The target is a bacterial protein containing a GIY-YIG domain, a compact fold found in many nucleases. The site spans a strand, the helices and loop near the C-terminus, and the N-terminal stretch. The binder is a 120-residue nanobody.

Target sequence: MECENLRGVVNGKVSEADWWVYMVRAEDQSLYTGITRDVKRRLAEHKSETSGPYRGAKALRGKKKLELVFSLAMTDQSQALKIEYAIKGLRKAHKEALIAGQLSVGELLAKVKEEGGKR

Starting nanobody: QVQLVESGGGMVQPGGSLRLSCAASGFTLRLYDMSWVRRAPGKGPEWVSVIDFLGELKSYADSVEGRFTISRDNAKNTLYLQMNSLKPEDTALYYCARIEGYTERRAFYWGQGTQVTVSS

This is the structural model for those sequences.
């Protein structure tokens, strides 16, 4: 089965989403995972691009060239938190696999459920 | 091996309806975001619709919004596209695609397609 990239691939319109799981990559190649209701606002906070005191994550304070490298829209905060937790538990190589599309969030969640059931 | 097999295409008059099916094998459909893509004669691929792996979030190209509905039946490992109020410009080869990746230009696995022809 041939796998092809499509020019102009569109992240669909996600008007019903209330929550986002996201990852930010810093210049030093470190990855930060979080959830938010507004990715643009949260990214601006991490970058110190909002007025007032710094409101971003301590882990990202002072880091340069912050890039949004993963985002997943959800309707439910509880699911967003579950996915955030699962991603944070991954080694960096597996986080990079999610970013590259070599691992799906569905596969990650299925694996976590399988391991939790093997007692 | 991963396979996607589209069906349900055919000839239909303007204003008509068709329901496309996509049978997935070699992977578990419910673990993936899925898409429909179409290719009109002499043109490149056009992205039609996406459904997330939970089946809760759906999106559509402007040209089909309000007329087409994407859905999935995870128990049957099958993706669907209900196409209503069809127009001649909807004539195309329709592909089912598995989406890989989350924020940037994405790779797809796609089937061989099913032909939809809308003409009087």
């Amino acid at each position: 089965m041939e796998c092809e990239n499509l020019r102009g691939v569109v992240n669909g319109k996600v008007s019903e989403a209330d929550w986002w799981v996201y990852m930010v990559r810093a210049e030093d190649q470190s990855l930060y995972t979080g959830i938010t209701r507004d990715v643009k606002r949260r990214l601006a906070e991490h970058k110190s691009e909002t007025s007032g005191p710094y409101r971003g994550a301590k882990a990202l304070r002072g880091k340069k060239k912050l890039e949004l490298v993963f985002s997943l829209a959800m309707t439910d905060q509880s699911q967003a938190l579950k996915i955030e937790y699962a991603i944070k538990g991954l080694r960096k190589a597996h986080k990079e696999a999610l970013i590259a599309g070599q691992l799906s969030v569905g596969e990650l969640l299925a694996k976590v459920k399988e391991e939790g059931g093997k007692r | 091996q991963v396979q996607l097999v589209e069906s349900g295409g055919g000839m239909v008059q303007p204003g008509g309806s068709l329901r496309l099916s996509c049978a997935a094998s070699g992977f578990t459909l419910r673990l993936y975001d899925m898409s429909w893509v179409r290719r009109a004669p002499g043109k490149g691929p056009e992205w039609v619709s996406v459904i997330d792996f939970l089946g809760e979030l759906k999106s559509y190209a402007d040209s089909v919004e309000g007329r087409f509905t994407i859905s999935r039946d995870n128990a049957k490992n099958t993706l669907y596209l209900q196409m209503n109020s069809l127009k001649p410009e909807d004539t195309a080869l329709y592909y089912c695609a598995r989406i890989e990746g989350y924020t940037e230009r994405r790779a797809f696995y796609w089937g061989q397609g099913t032909q939809v022809t809308v003409s009087s």

All structures and outcomes here are computed, not measured, and real binding may differ. Residues are numbered sequentially along each chain, without an antibody numbering scheme.

At the start, the nanobody's CDR1 loop meets target S104, G106 and E107, while CDR2 reaches target T75 and V105. CDR3 lies along the strand around target F70 and shares target L6 with the framework. Each round makes swaps in the parent sequence, the best nanobody so far.

## Round 1: A107R

Problem: At a best estimate, does A107R strengthen, weaken or preserve binding?

Solution: It strengthens binding greatly, by this prediction. In CDR3, alanine only grazes target C3 and E4, whereas arginine hydrogen bonds to the backbone of target A100. Its long side chain carries donors well suited to backbone carbonyls, which probably gives the loop an anchor. The pose also shifts, and framework E65 loses its salt bridge to target K13. A107R is carried forward.

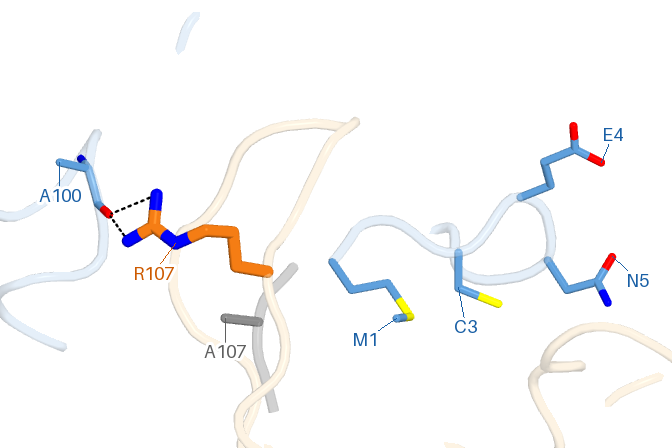
A107R with target C3, E4 and A100, showing the old side chain in gray, the new one in orange and target residues in blue. Each close-up shows one of several predicted models, with close polar atoms joined by dashes; the description keeps to bonds found in a majority of the models.

## Round 2: Y32N and R106E

Problem: Do Y32N and R106E do anything to binding at all?

Solution: Yes, they sharply weaken predicted binding. In the parent sequence, Y32 of CDR1 rests against target S104 and E107 and hydrogen bonds to the latter, while R106 of CDR3 only skims the target's N-terminal stretch. The variant cannot be placed reliably, so its contacts are unknown. Losing the ring may matter, but so may reversing the charge.

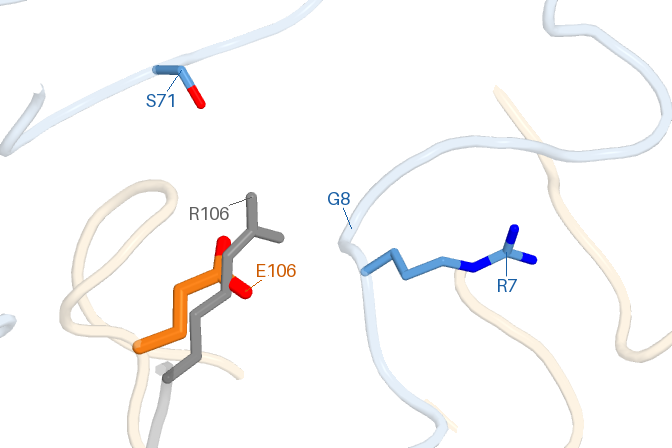
R106E, laid onto the parent's pose, with target R7, G8 and S71.

## Round 3: L31Y and R106H

Problem: How does predicted affinity change with L31Y and R106H?

Solution: Predicted affinity falls steeply. L31 of CDR1 sits against target G106 and E107, with a backbone hydrogen bond to target S104. Tyrosine may be too bulky there, but no dependable pose emerges, and the effect cannot be separated from that of replacing R106.

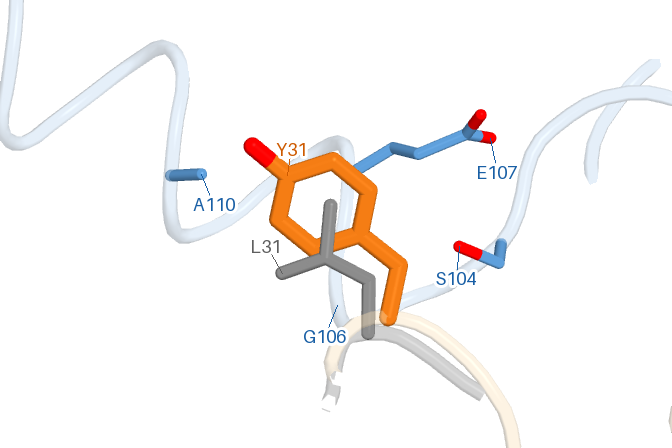
L31Y with target S104, G106, E107 and A110.

## Round 4: E56L, R105Y and F108H

Problem: If we make E56L, R105Y and F108H, do we lose affinity?

Solution: Yes, predicted affinity falls a long way. E56 of CDR2 hydrogen bonds to target T75, while in CDR3, R105 brushes target E2 and F108 leans on target L6. Leucine's side chain cannot make that hydrogen bond, and histidine is a more polar partner for target L6. Either could hurt, though the variant's position is too uncertain to tell.

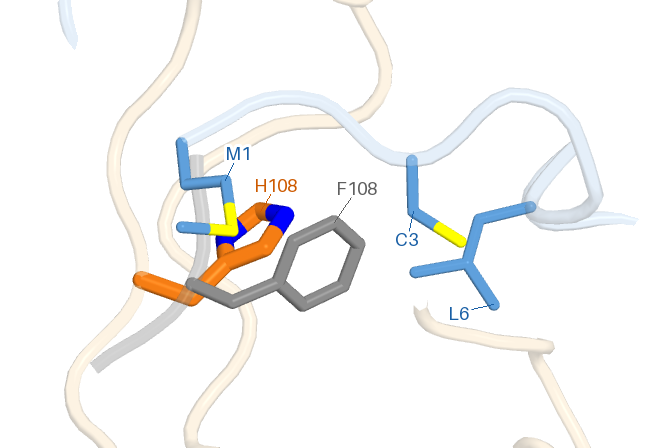
F108H, laid onto the parent's pose, with target M1, C3 and L6.

## Round 5: Y32L, S35T and E100Y

Problem: Is the variant with Y32L, S35T and E100Y worse at binding than the parent sequence?

Solution: Yes, it is predicted to be much worse. L32 loses tyrosine's packing and hydrogen bond with target E107 and hardly reaches target S104. In CDR3, Y100 settles against target G101, which glutamate only grazes, and position 35 of CDR1 has no consistent contact either way. The lost Y32 interactions look the likeliest cause, although they are not tested alone.

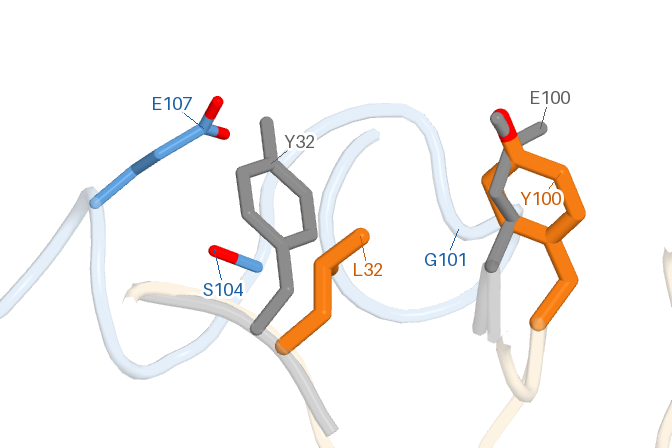
Y32L and E100Y with target G101, S104 and E107.

## Round 6: E56Q and F108L

Problem: Are E56Q and F108L an upgrade over the parent sequence?

Solution: No, they are a sideways move for predicted binding. Q56 keeps the hydrogen bond to target T75, suggesting that this contact needs no charge. L108 loses its hold on target L6, while framework W47 picks up target V10, perhaps in compensation. Neither swap is kept.

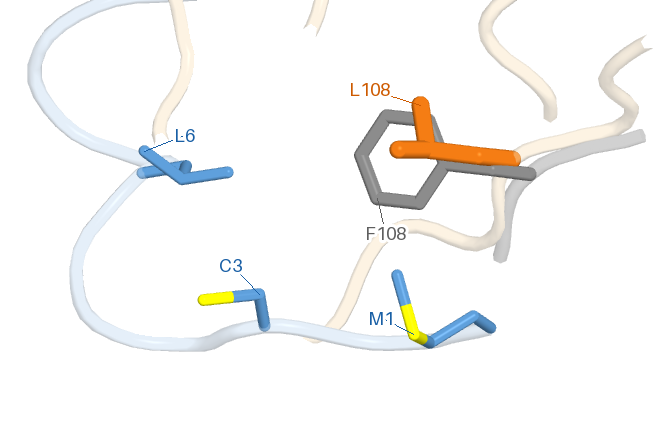
F108L with target M1, C3 and L6.

## Round 7: E100V, T103V and Y109F

Problem: Would you expect E100V, T103V and Y109F to strengthen, weaken or preserve binding?

Solution: They strengthen it, by this prediction. All three lie in CDR3. V100 nestles against target G101, L103 and S104, where glutamate makes only glancing contact. V103 extends threonine's contact with target V69 to target F70 and S71. Position 109 has no stable contact before or after.

Small nonpolar side chains seem to suit these patches, even though binder Y102 loses a backbone hydrogen bond to target S71. The credit belongs to the set, and all three swaps join A107R in the parent sequence.

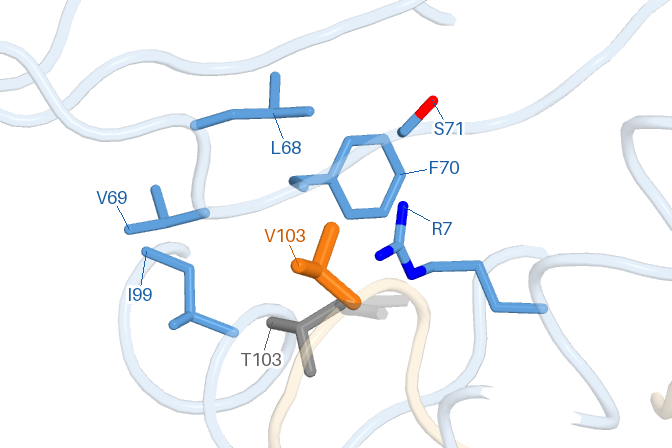
T103V with target L68, V69, F70 and S71.

## Round 8: S59V, R106L and R107N

Problem: Do S59V, R106L and R107N make any difference to binding?

Solution: Yes, they weaken predicted binding. Position 59 of CDR2 trades target K13 for target V14, and L106 gains packing against target R7 and V10. N107 retains arginine's hydrogen bond to the backbone of target G101 but loses the packing there. The shorter side chain may be a cost, but with several contacts gained, the interface does not fully explain the decline.

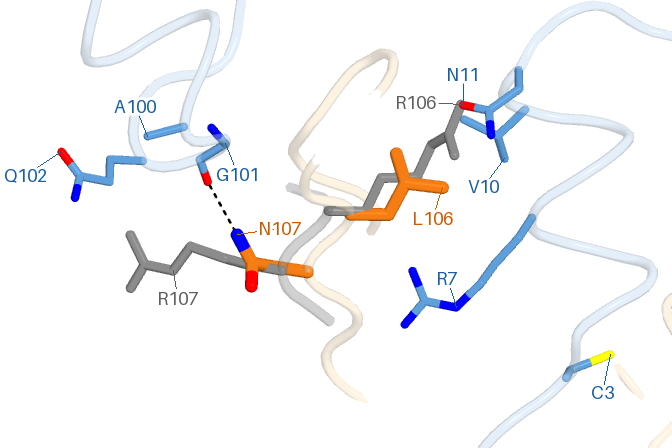
R107N and R106L with target R7, V10, A100 and G101.

## Round 9: V100D, V103T and R107A

Problem: What happens to predicted affinity with V100D, V103T and R107A?

Solution: Predicted affinity drops sharply. D100 only grazes target G101, T103 keeps target V69 but lets go of target F70 and S71, and A107 loses the hydrogen bond to the target backbone. Together these largely undo the earlier CDR3 gains, which probably explains the fall. A new salt bridge from framework R39 to target E4 does not rescue it.

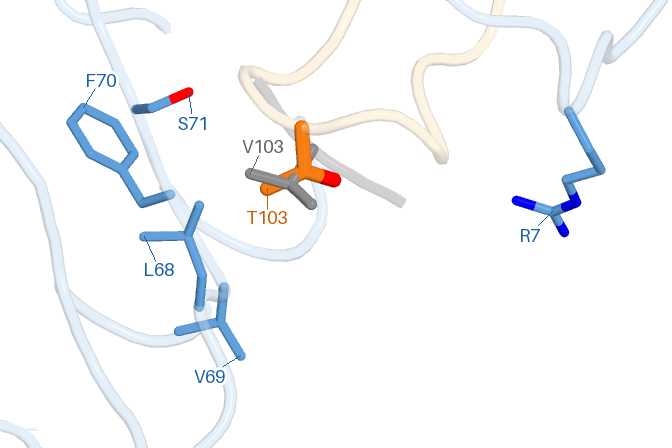
V103T with target V69, F70 and S71.

## Round 10: Y32S and F53V

Problem: Do Y32S and F53V cost us affinity?

Solution: Yes, the predicted loss is large. Y32 holds target S104 and E107, and F53 of CDR2 covers target V105, G106 and L109. Smaller side chains would plausibly leave the start of this target helix poorly covered, though there is no trustworthy pose to confirm it.

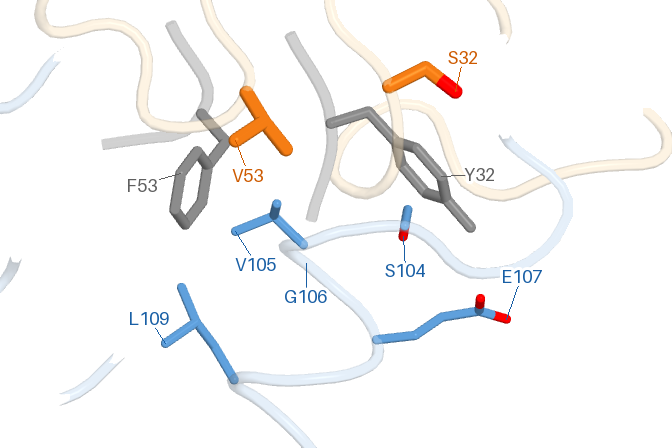
F53V and Y32S with target S104, V105, G106, E107 and L109.

## Round 11: Y102L

Problem: Does the Y102L variant bind worse than the parent sequence?

Solution: Yes, far worse in the prediction. Y102 of CDR3 fits against target F70, L72, S104 and V105 and hydrogen bonds to the backbone of target V105, bridging strand and helix. With leucine, the nanobody finds no reliable placement. This lone swap suggests that hydrophobicity is not enough, and that the site needs tyrosine's ring, its hydroxyl or both.

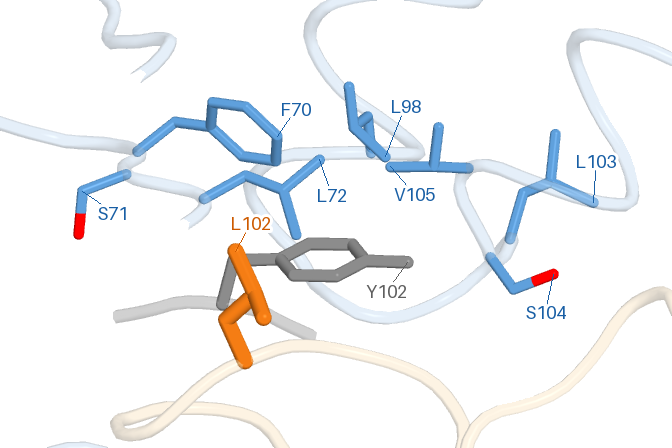
Y102L with target F70, L72, S104 and V105.

## Round 12: L31Q and E56L

Problem: Do L31Q and E56L improve on the parent sequence?

Solution: No, they are a downgrade in predicted binding. Q31 keeps the backbone hydrogen bond and most of leucine's packing, but loses target A110. L56 gives up the hydrogen bond to target T75 and only skims the surface nearby. Either loss could contribute.

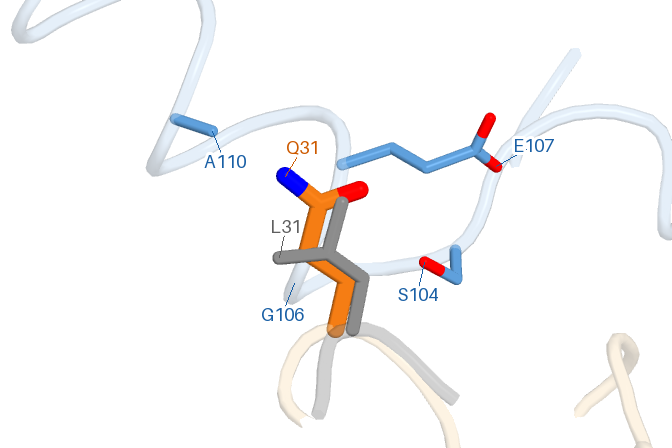
L31Q with target S104, G106, E107 and A110.

## Round 13: Y32R and Y102F

Problem: Are Y32R and Y102F likely to strengthen, weaken or preserve binding?

Solution: They weaken it severely, by this prediction. Phenylalanine lacks the hydroxyl with which Y102 can bond to the backbone of target V105. Arginine might in principle pair with target E107, but it replaces a ring that already packs and bonds there. With two swaps and no credible pose, the hydroxyl's own importance stays unresolved.

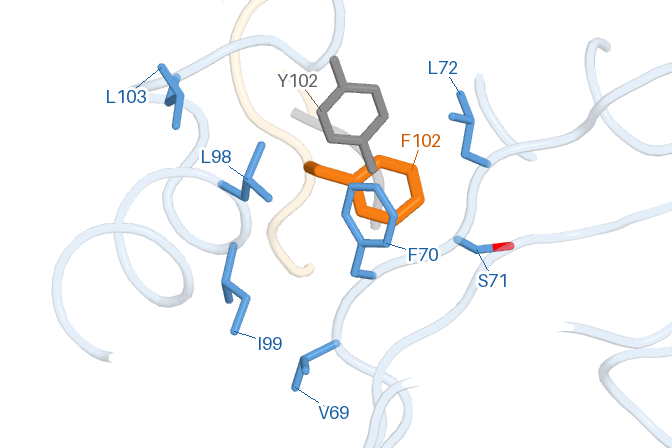
Y102F, laid onto the parent's pose, with target F70, L72, L98 and L103.

## Round 14: F53L and R106E

Problem: Do F53L and R106E affect binding at all?

Solution: Yes, predicted binding is much weaker. Leucine may cover target V105, G106 and L109 less well than the flat ring of F53. R106 lies at the edge of target E4, where glutamate could be repelled. Both ideas are tentative, since the variant's placement is uncertain.

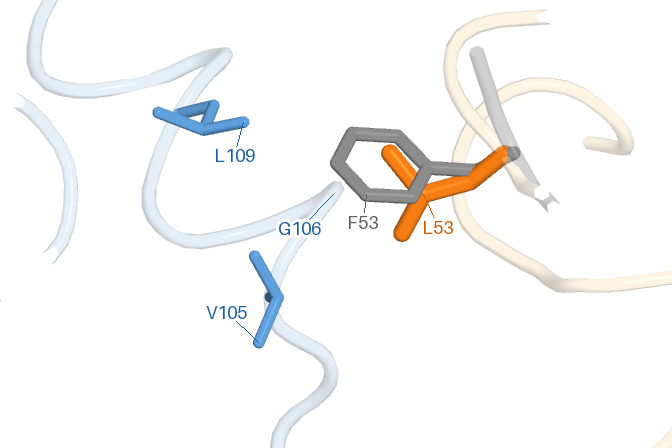
F53L with target V105, G106 and L109.

## Round 15: F53A and F108H

Problem: How does predicted affinity respond to F53A and F108H?

Solution: Predicted affinity plunges. Alanine removes the ring lying on the helix around target V105, and histidine brings polarity to the contact with target L6. Two hydrophobic patches may suffer at once, although no firm pose is available to check.

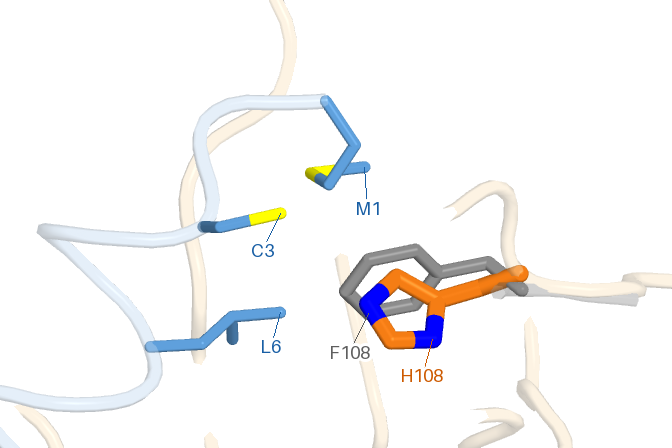
F108H, laid onto the parent's pose, with target M1, C3 and L6.

## Round 16: E104L and F108I

Problem: If we make E104L and F108I, do we lose affinity?

Solution: No, we gain predicted affinity. E104 of CDR3 sits close to the equally negative target E67, and leucine removes that charge while packing against target V69. I108 keeps the contact with target L6 and adds target C3. Less repulsion and better nonpolar packing are both plausible contributors, and both swaps are carried forward.

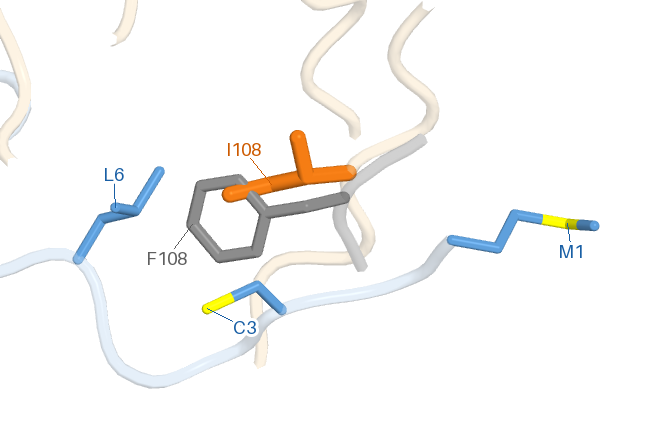
F108I with target M1, C3 and L6.

## Round 17: R106S and I108H

Problem: Is the variant with R106S and I108H a poorer binder than the parent sequence?

Solution: Yes, it is predicted to be far poorer. H108 only brushes target C3 and L6, S106 loses arginine's faint contacts, and binder L31 slips off target A110. Histidine may fit this nonpolar patch badly, but R106 could also matter in ways its contacts do not reveal.

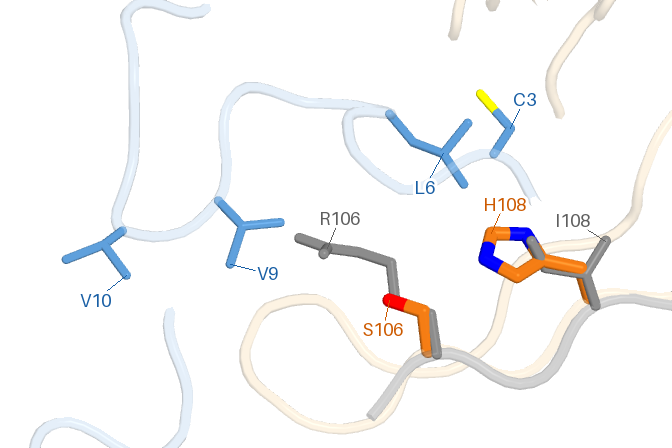
I108H and R106S with target C3, L6, V9 and V10.

## The resulting design

The best design comes from round 16 and carries E100V, T103V, E104L, A107R, F108I and Y109F, all in CDR3. It is predicted to bind far better than the start, with a confidently modelled interface.

Final sequence: QVQLVESGGGMVQPGGSLRLSCAASGFTLRLYDMSWVRRAPGKGPEWVSVIDFLGELKSYADSVEGRFTISRDNAKNTLYLQMNSLKPEDTALYYCARIVGYVLRRRIFWGQGTQVTVSS

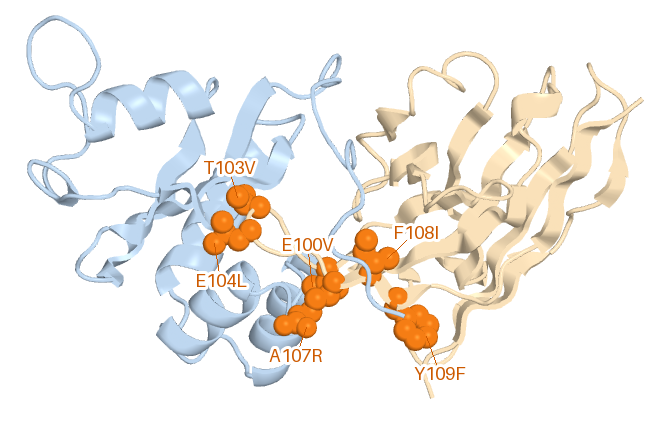
The final complex, with the target in pale blue, the binder in pale orange and side chains that differ from the start as orange spheres.

## What this target wants

The predictions favor tyrosine at binder position 102, between the target's strand and helix, and arginine at 107, bonding to the backbone of target A100 and G101. These two have the clearest support, because each is tested by a single swap.

The other preferences are inferred from combinations. In CDR3, the predictions favor aliphatic side chains: V100 against the loop around target L103, V103 and L104 on the strand at target V69, and I108 on target C3 and L6. Binder L31, Y32 and F53 cover the target's C-terminal helix, and either glutamate or glutamine at 56 supplies a hydrogen bond to target T75.

The predictions argue against acidic residues at binder positions 100 and 104, histidine at 108, and removing the rings at 32, 53 or 102. Binder R106 also deserves caution: its contacts are slight, yet every variant replacing it fares worse, always alongside other swaps.